The binder covered a largely helical surface of a nucleotidyltransferase from Acetobacteraceae, where hydrophobic side chains were bordered by charged residues and a short loop. All structures and binding effects described here were computed rather than measured.

Target sequence: MRGAFRFQDYLIHMRDAQADAVSFIGTMSREEFLQDRRTQQAVVMSLIIIGEAASKIINAWPEIKHTYPDIPWGAMRGMRNRIAHGYFAVDYGMVWDTVRDALPALGQQLDLLLKEIQRP

Starting binder, a 69-residue minibinder: MSVREEIRRLLESGNYDELIEALREAAEKHGSPDARVFFKFLVFPIRPGGDDPEEIRENVEDFLRFLEQ

In silico complex, binder last:
């Protein structure tokens, strides 16, 4: 049992963080988000979780990049690394664009992958 | 020069602003929603303060591989 479902756990963590980020923004406008420090920090934490989960998945299952190439595993890890190393220079316009333009499709990709690995 | 050769040249030279534009054009030419999503995540670590050139190269190569399928 130990380790048998680590891949699935990381996917679930990633999916939950993806949904959280979308929910935290909710119906905010871009201008409201750029002025709302609490929401900015909550969303950034969600992006860090997404990237950390991607890093764990790549490390534990290196073939994932070739098996599921549509999901940008390495780029999500890179996003987390950039936020962690450049904390003072986080571009919240880019954060907004990521949540609005990329996360919904990522959620769909993750739902399909979770469905495939959970098949009886 | 192919799009892939141009992107690799821009990686080698460290012309990151031009690299981002070339990547955006490649995603637009592909036209799929997945290419656009990939591009949005891809540029995040390249923006100012990007200090891991090998990670940038790896992620760009992943993107190019995705486009080829």
């Amino acid at each position: 049992m130990r380790g048998a479902f680590r891949f699935q756990d990381y996917l679930i963590h990633m999916r939950d963080a993806q949904a959280d980020a979308v929910s935290f923004i909710g119906t905010m406008s871009r201008e409201e988000f750029l002025q709302d420090r609490r929401t900015q920090q909550a969303v950034v934490m969600s992006l860090i979780i997404i990237g950390e989960a991607a890093s764990k998945i790549i490390n534990a299952w290196p073939e994932i990049k070739h098996t599921y190439p549509d999901i940008p595993w390495g780029a999500m890890r890179g996003m987390r690394n950039r936020i962690a190393h450049g904390y003072f220079a986080v571009d919240y316009g880019m954060v907004w664009d990521t949540v609005r333009d990329a996360l919904p499709a990522l959620g769909q990709q993750l739902d399909l992958l979770l469905k495939e690995i959970q098949r009886p | 020069m192919s799009v892939r050769e141009e992107i690799r040249r821009l990686l080698e030279s460290g012309n990151y602003d031009e690299l981002i534009e070339a990547l955006r054009e490649a995603a637009e030419k592909h036209g799929s929603p997945d290419a656009r999503v990939f591009f949005k995540f891809l540029v995040f670590p390249i923006r100012p303060g990007g200090d891991d050139p090998e990670e940038i190269r790896e992620n760009v190569e992943d993107f190019l591989r995705f486009l080829e399928q």

Each mutant was compared with its parent, the best design up to that point.

## Mutant 1: R65Y

Binder Arg65, in helix 4, only grazed target His66. The R65Y variant was predicted to bind about as strongly as the parent and was not kept. Tyrosine packed against target His66 and Pro69, but this extra contact at the rim apparently added little.

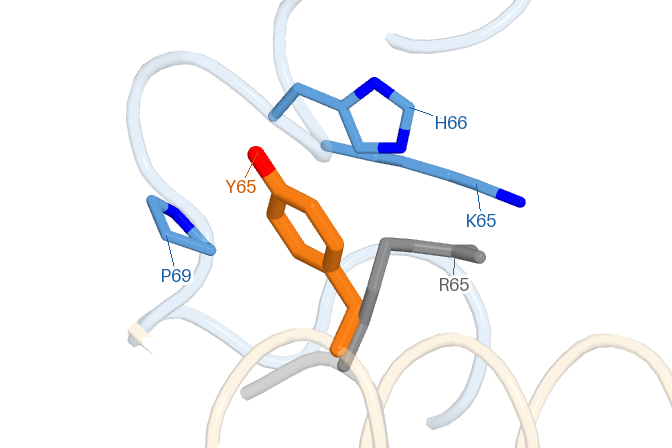
R65Y near target Lys65, His66 and Pro69, with the old side chain gray, the new one orange and the target blue. Only one of the repeated predictions is pictured each time, with dashes for its possible hydrogen bonds; some don't hold up in repeat predictions, and the text doesn't count them.

## Mutant 2: P45V

Binder Pro45, in helix 3, rested on target Gly78. With P45V, predicted binding rose sharply, and this mutant became the parent. Valine touched both Gly78 and Ala75 of the target. Its branched side chain may better fill the space over these small residues, and its backbone NH, which proline lacks, could steady the helix.

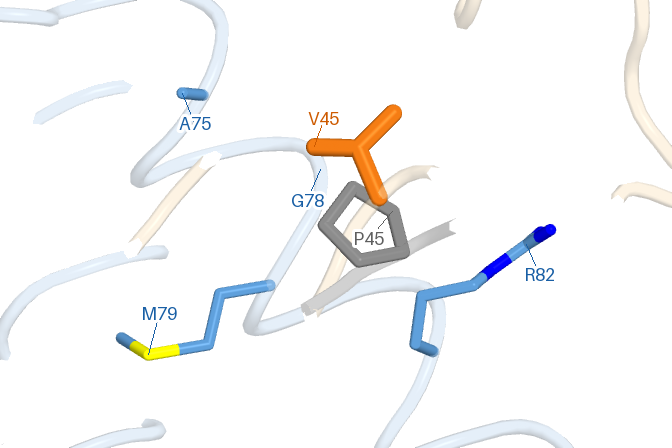
P45V near target Ala75, Gly78, Met79 and Arg82.

## Mutant 3: N59D/F66Q

In binder helix 4, Asn59 packed on target Gly74 and Ala75 and hydrogen-bonded to the Ala75 backbone, while Phe66 lay against target Asp70. The predicted change for N59D/F66Q was a decrease in binding. Asp59 touched only Gly74, and Gln66 hydrogen-bonded to Asp70. A charge beside the small nonpolar patch may have been costly, although neither substitution was tested alone.

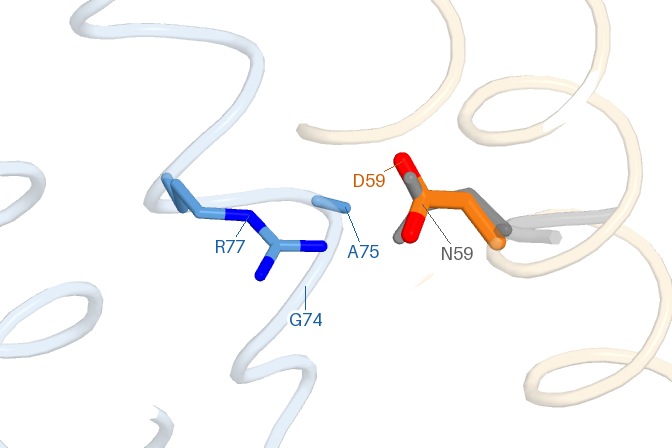
N59D near target Gly74, Ala75 and Arg77.

## Mutant 4: F41Y/F44S/F66R

In binder helix 3, Phe41 sat among target Pro72, Ala75, Met76, Met79, Thr98 and Leu106, and Phe44 covered target Met79, Ile83, Met94 and Val95. Binder Phe66 touched target Asp70. F41Y/F44S/F66R was predicted to leave the binder holding the target far less tightly. Tyr41 lost Met79 and Leu106, Ser44 kept only Met79, and Arg66 hydrogen-bonded to the target loop backbone. Added polarity in the hydrophobic center was a plausible cause.

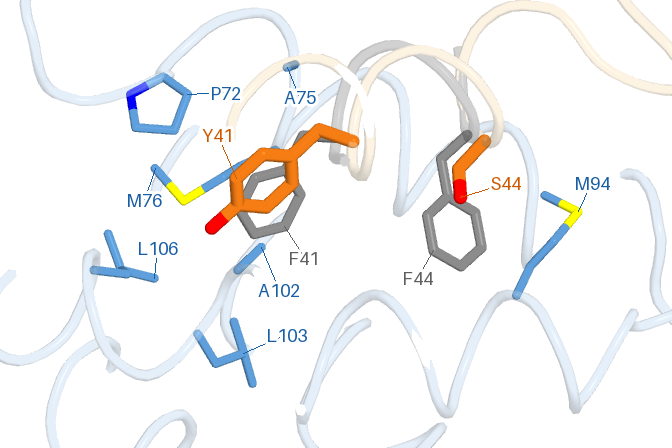
F41Y and F44S near target Pro72, Ala75, Met76, Met94, Ala102, Leu103 and Leu106.

## Mutant 5: V37T/K40V

In binder helix 3, Val37 touched target Pro72, Ala102 and Ala105, and Lys40 packed on target Asp101 and Ala102, forming a salt bridge with Asp101. The V37T/K40V variant was predicted to bind more strongly and became the parent. Thr37 hydrogen-bonded to the Ala102 backbone, Val40 packed on target Thr98 and Ala102, and binder Arg36 took over the salt bridge. The pair seemingly improved the local fit without sacrificing charge pairing.

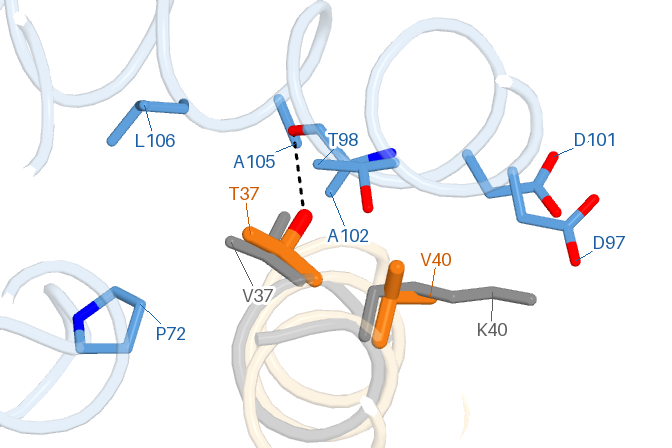
V37T and K40V near target Pro72, Thr98, Asp101, Ala102 and Ala105.

## Mutant 6: V43A/N59I

Binder Val43, in helix 3, brushed target Met94, and Asn59 still packed on target Gly74 and Ala75. With V43A/N59I, predicted binding was about level, and the parent stood. Ala43 remained marginal, while Ile59 kept the packing without the hydrogen bond to Ala75, suggesting that this bond was dispensable.

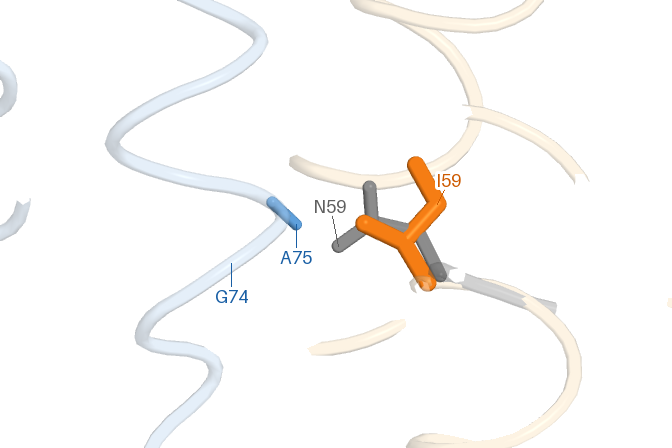
N59I near target Gly74 and Ala75.

## Mutant 7: E6K

Binder Glu6, in helix 1, made no persistent contact with the target. For E6K, essentially no change in binding was predicted, and it was not kept. Lysine made no lasting contact either, so the charge reversal was probably too remote to matter.

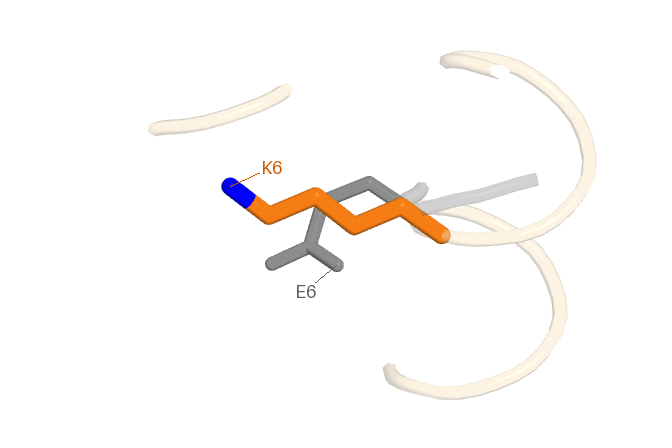
E6K, with no target residue close enough to draw.

## Mutant 8: I7L

Binder Ile7 also lay in helix 1, away from the interface. I7L was expected to leave the binder holding the target about as tightly and was set aside. Leucine, similar in size and hydrophobicity, likewise stayed clear of the target.

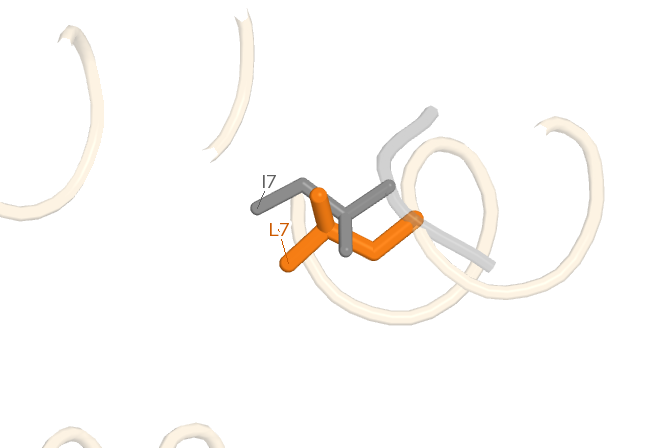
I7L, with no target residue near enough to show.

## Mutant 9: F41W

Binder Phe41 occupied the pocket lined by target Pro72, Ala75, Met76, Met79, Thr98, Ala102 and Leu106. The F41W variant was predicted to bind much less strongly. Tryptophan touched Leu103 in place of Leu106, and the binder lost its Asp34 hydrogen bond to target Gln109 and its Arg36 salt bridge to target Asp101. The larger ring may have displaced helix 3.

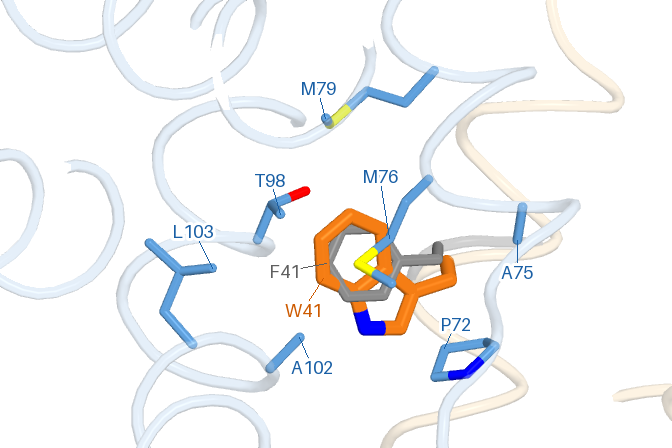
F41W near target Pro72, Ala75, Met76, Met79, Thr98, Ala102 and Leu103.

## Mutant 10: F38M

Binder Phe38, in helix 3, packed against target Pro72. With F38M, predicted binding fell below that of the parent. Methionine kept Pro72 and also reached target Asp70, but a flexible chain probably matched the proline less well than a flat aromatic ring did.

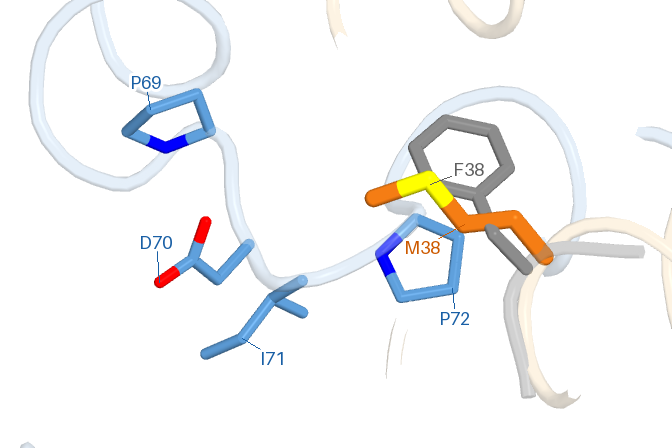
F38M near target Pro69, Asp70, Ile71 and Pro72.

## Mutant 11: T37V/F38M/R65I

Binder Thr37 hydrogen-bonded to the backbone of target Ala102, Phe38 packed on target Pro72, and Arg65 now lay against target His66. The prediction for T37V/F38M/R65I was a large decrease in binding. Val37 could not form the hydrogen bond, Met38 behaved as before, and Ile65 lost steady contact. Since F38M alone had cost less, one or both of its partners probably added to the loss.

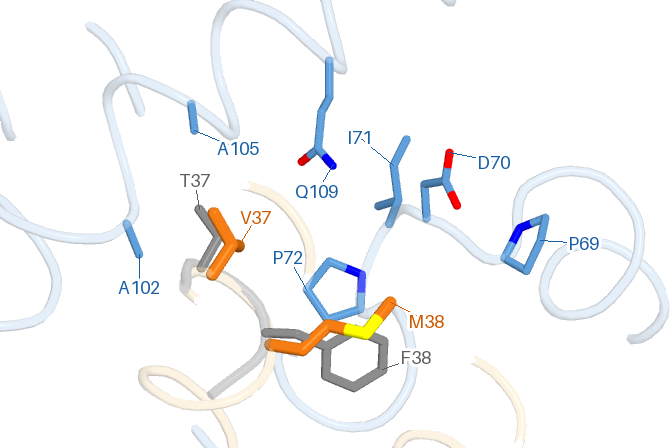
T37V and F38M near target Pro69, Asp70, Pro72, Ala102, Ala105 and Gln109.

## Mutant 12: D34A/Q69S

Binder Asp34, early in helix 3, hydrogen-bonded to target Gln109 but sat near the like charge of target Asp70. The binder's terminal Gln69 touched target Pro69. D34A/Q69S was predicted to leave the binder holding the target more tightly, and it became the parent. Both new residues made only glancing contact, and binder Thr37 lost its hydrogen bond. Relief of repulsion from Asp70 may have outweighed these losses, although D34A was not tested alone.

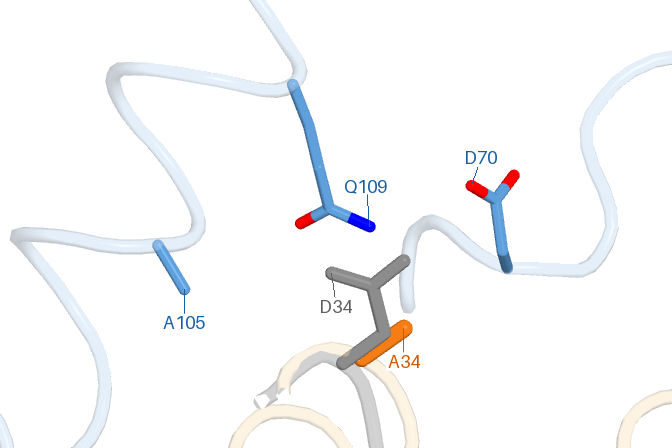
D34A near target Asp70, Ala105 and Gln109.

## Mutant 13: P33A/F44V

In binder helix 3, Pro33 skimmed target Ala105, and Phe44 covered target Met79, Ile83, Met94 and Val95. The P33A/F44V variant was expected to bind about as strongly and was not kept. Ala33 stayed peripheral, and Val44 retained only Met79. The contacts did not readily explain why so much lost packing was tolerated.

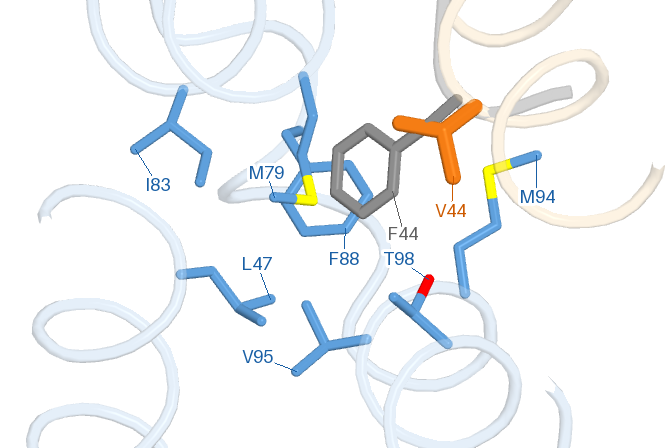
F44V near target Met79, Ile83, Phe88, Met94, Val95 and Thr98.

## Mutant 14: D51E/E58D/N59Q

Binder Asp51, in a loop, grazed target Arg82 and Tyr87. In helix 4, Glu58 formed salt bridges with target Lys65 and Arg77, and Asn59 lay on target Gly74 and Ala75. With D51E/E58D/N59Q, predicted binding dropped steeply. Gln59 preserved the asparagine's contacts, whereas Glu51 and Asp58 made no steady ones. Aspartate may have been too short to reach the two basic residues, though its effect was not isolated.

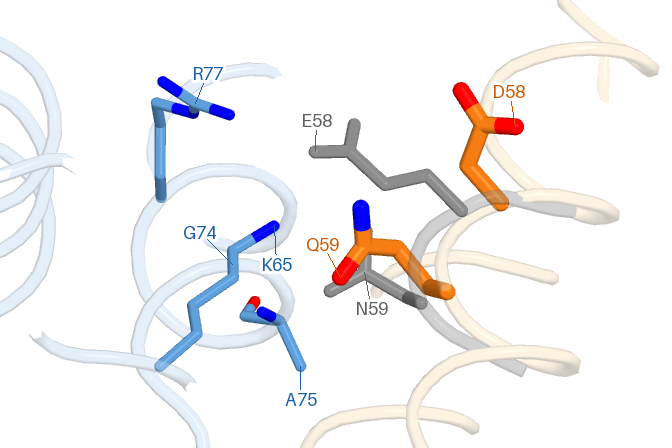
N59Q and E58D near target Lys65, Gly74, Ala75 and Arg77.

## Mutant 15: F41Y/D51E

Binder Phe41 filled the central pocket, and Asp51 lay at the fringe near target Arg82 and Tyr87. A large decrease in binding was predicted for F41Y/D51E. Tyr41 lost target Leu106, and Glu51 only brushed Arg82. As in the earlier tyrosine mutant, the hydroxyl may have been too bulky or polar for the pocket.

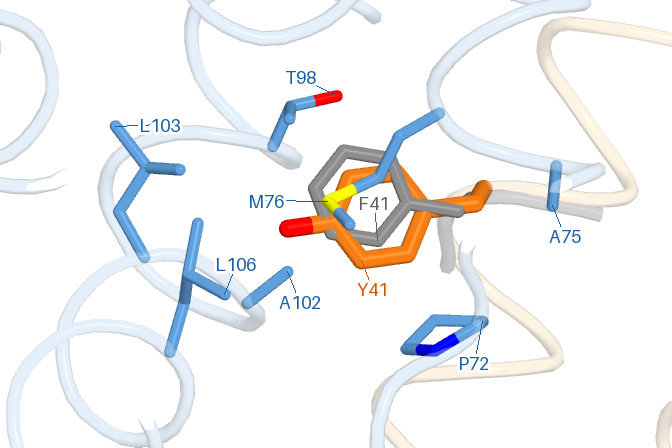
F41Y near target Pro72, Ala75, Met76, Thr98, Ala102, Leu103 and Leu106.

## Mutant 16: F41W/I56V

Binder Phe41 had the same pocket contacts, and Ile56, in helix 4, made scant contact with target Arg82. F41W/I56V was predicted to leave the binder holding the target less tightly. Val56 remained marginal, Trp41 again exchanged target Leu106 for Leu103, and binder Val40 lost target Thr98. This was consistent with an oversized ring.

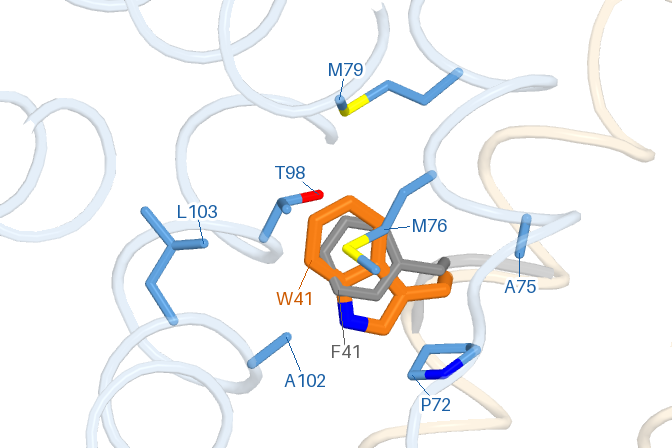
F41W among target Pro72, Ala75, Met76, Met79, Thr98, Ala102 and Leu103.

## Mutant 17: R36K/F38W/D51E

Binder Arg36, in helix 3, now only grazed target Asp101, Phe38 packed on target Pro72, and Asp51 remained peripheral. The R36K/F38W/D51E variant was predicted to bind about as strongly and was not kept. Lys36 packed on Asp101, while Trp38 retained Pro72, reached target Asp70 and hydrogen-bonded to the backbone of target Pro69. Position 38 thus seemed to accept a larger aromatic ring. Glu51 changed little, which pointed to F41Y as the likelier liability in mutant 15.

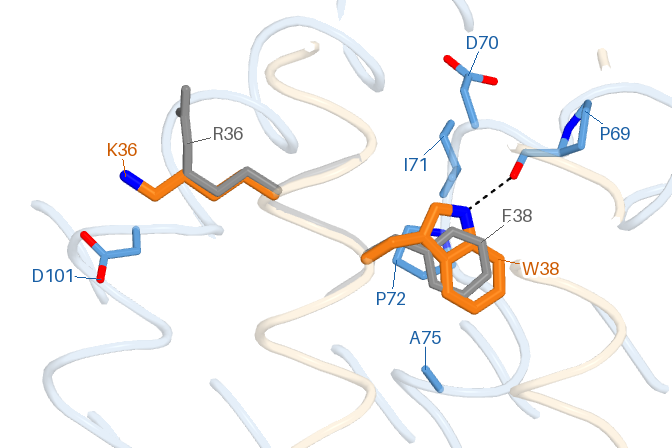
F38W and R36K near target Pro69, Asp70, Pro72, Ala75 and Asp101.

## Mutant 18: R4E/P48A/N59I

Binder Arg4, in helix 1, had no steady target contact. Pro48, ending helix 3, packed on target Arg82, and Asn59 lay on target Gly74 and Ala75. With R4E/P48A/N59I, predicted binding rose, and the mutant was kept. Glu4 stayed remote, while Ala48 and Ile59 preserved the packing. Arg82 gained packing with binder Val45, a hydrogen bond to the Gly49 backbone and a salt bridge with Glu55. Removing the proline may have let the backbone settle around Arg82, but no substitution could be credited individually.

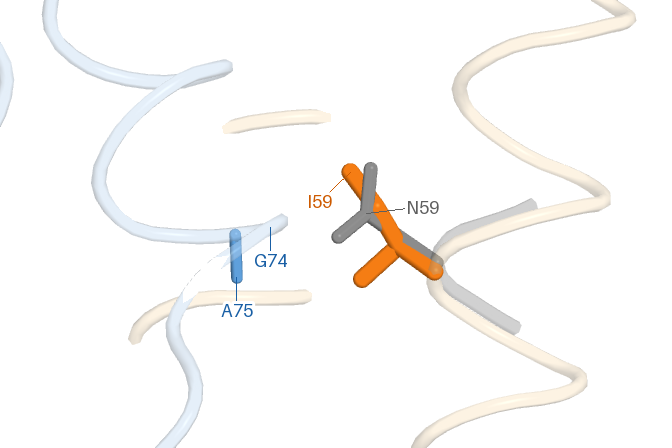
N59I beside target Gly74 and Ala75.

## Final design and target preferences

Mutant 18 was the best design overall, carrying R4E, D34A, V37T, K40V, P45V, P48A, N59I and Q69S. It was predicted to bind far better than the starting design, with a confidently modelled interface.

Final sequence: MSVEEEIRRLLESGNYDELIEALREAAEKHGSPAARTFFVFLVFVIRAGGDDPEEIREIVEDFLRFLES

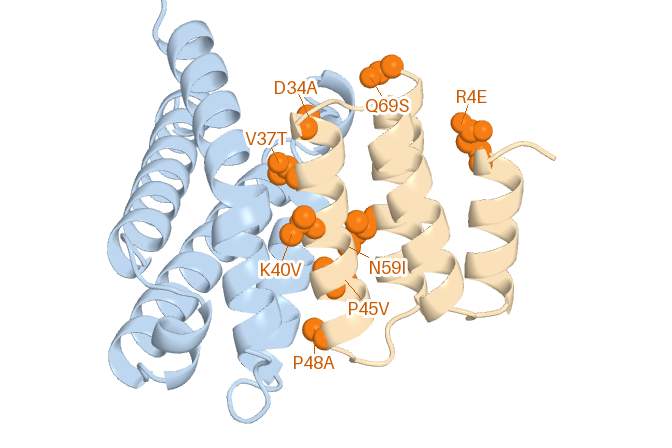
The final complex, with the target pale blue, the binder pale orange and side chains that differ from the start shown as orange spheres.

The predictions favored an interface centered on binder helix 3: phenylalanine at 41 in the pocket around target Met76, Met79 and Leu106, valine at 45 over target Ala75 and Gly78, and an aromatic ring at 38 against target Pro72. Thr37 with Val40 suited the surface around target Ala102. Binder position 44 appeared more tolerant, accepting phenylalanine or valine. Around this center, the models favored Glu58 reaching target Lys65 and Arg77, small uncharged Ala34 near target Asp70, asparagine or isoleucine at 59, and binder backbone and Glu55 engaging target Arg82.

The predictions argued against tryptophan or tyrosine at binder position 41, methionine at 38 and proline at 45. On weaker evidence from combined substitutions, they also disfavored serine at 44 and aspartate at 34, 58 or 59.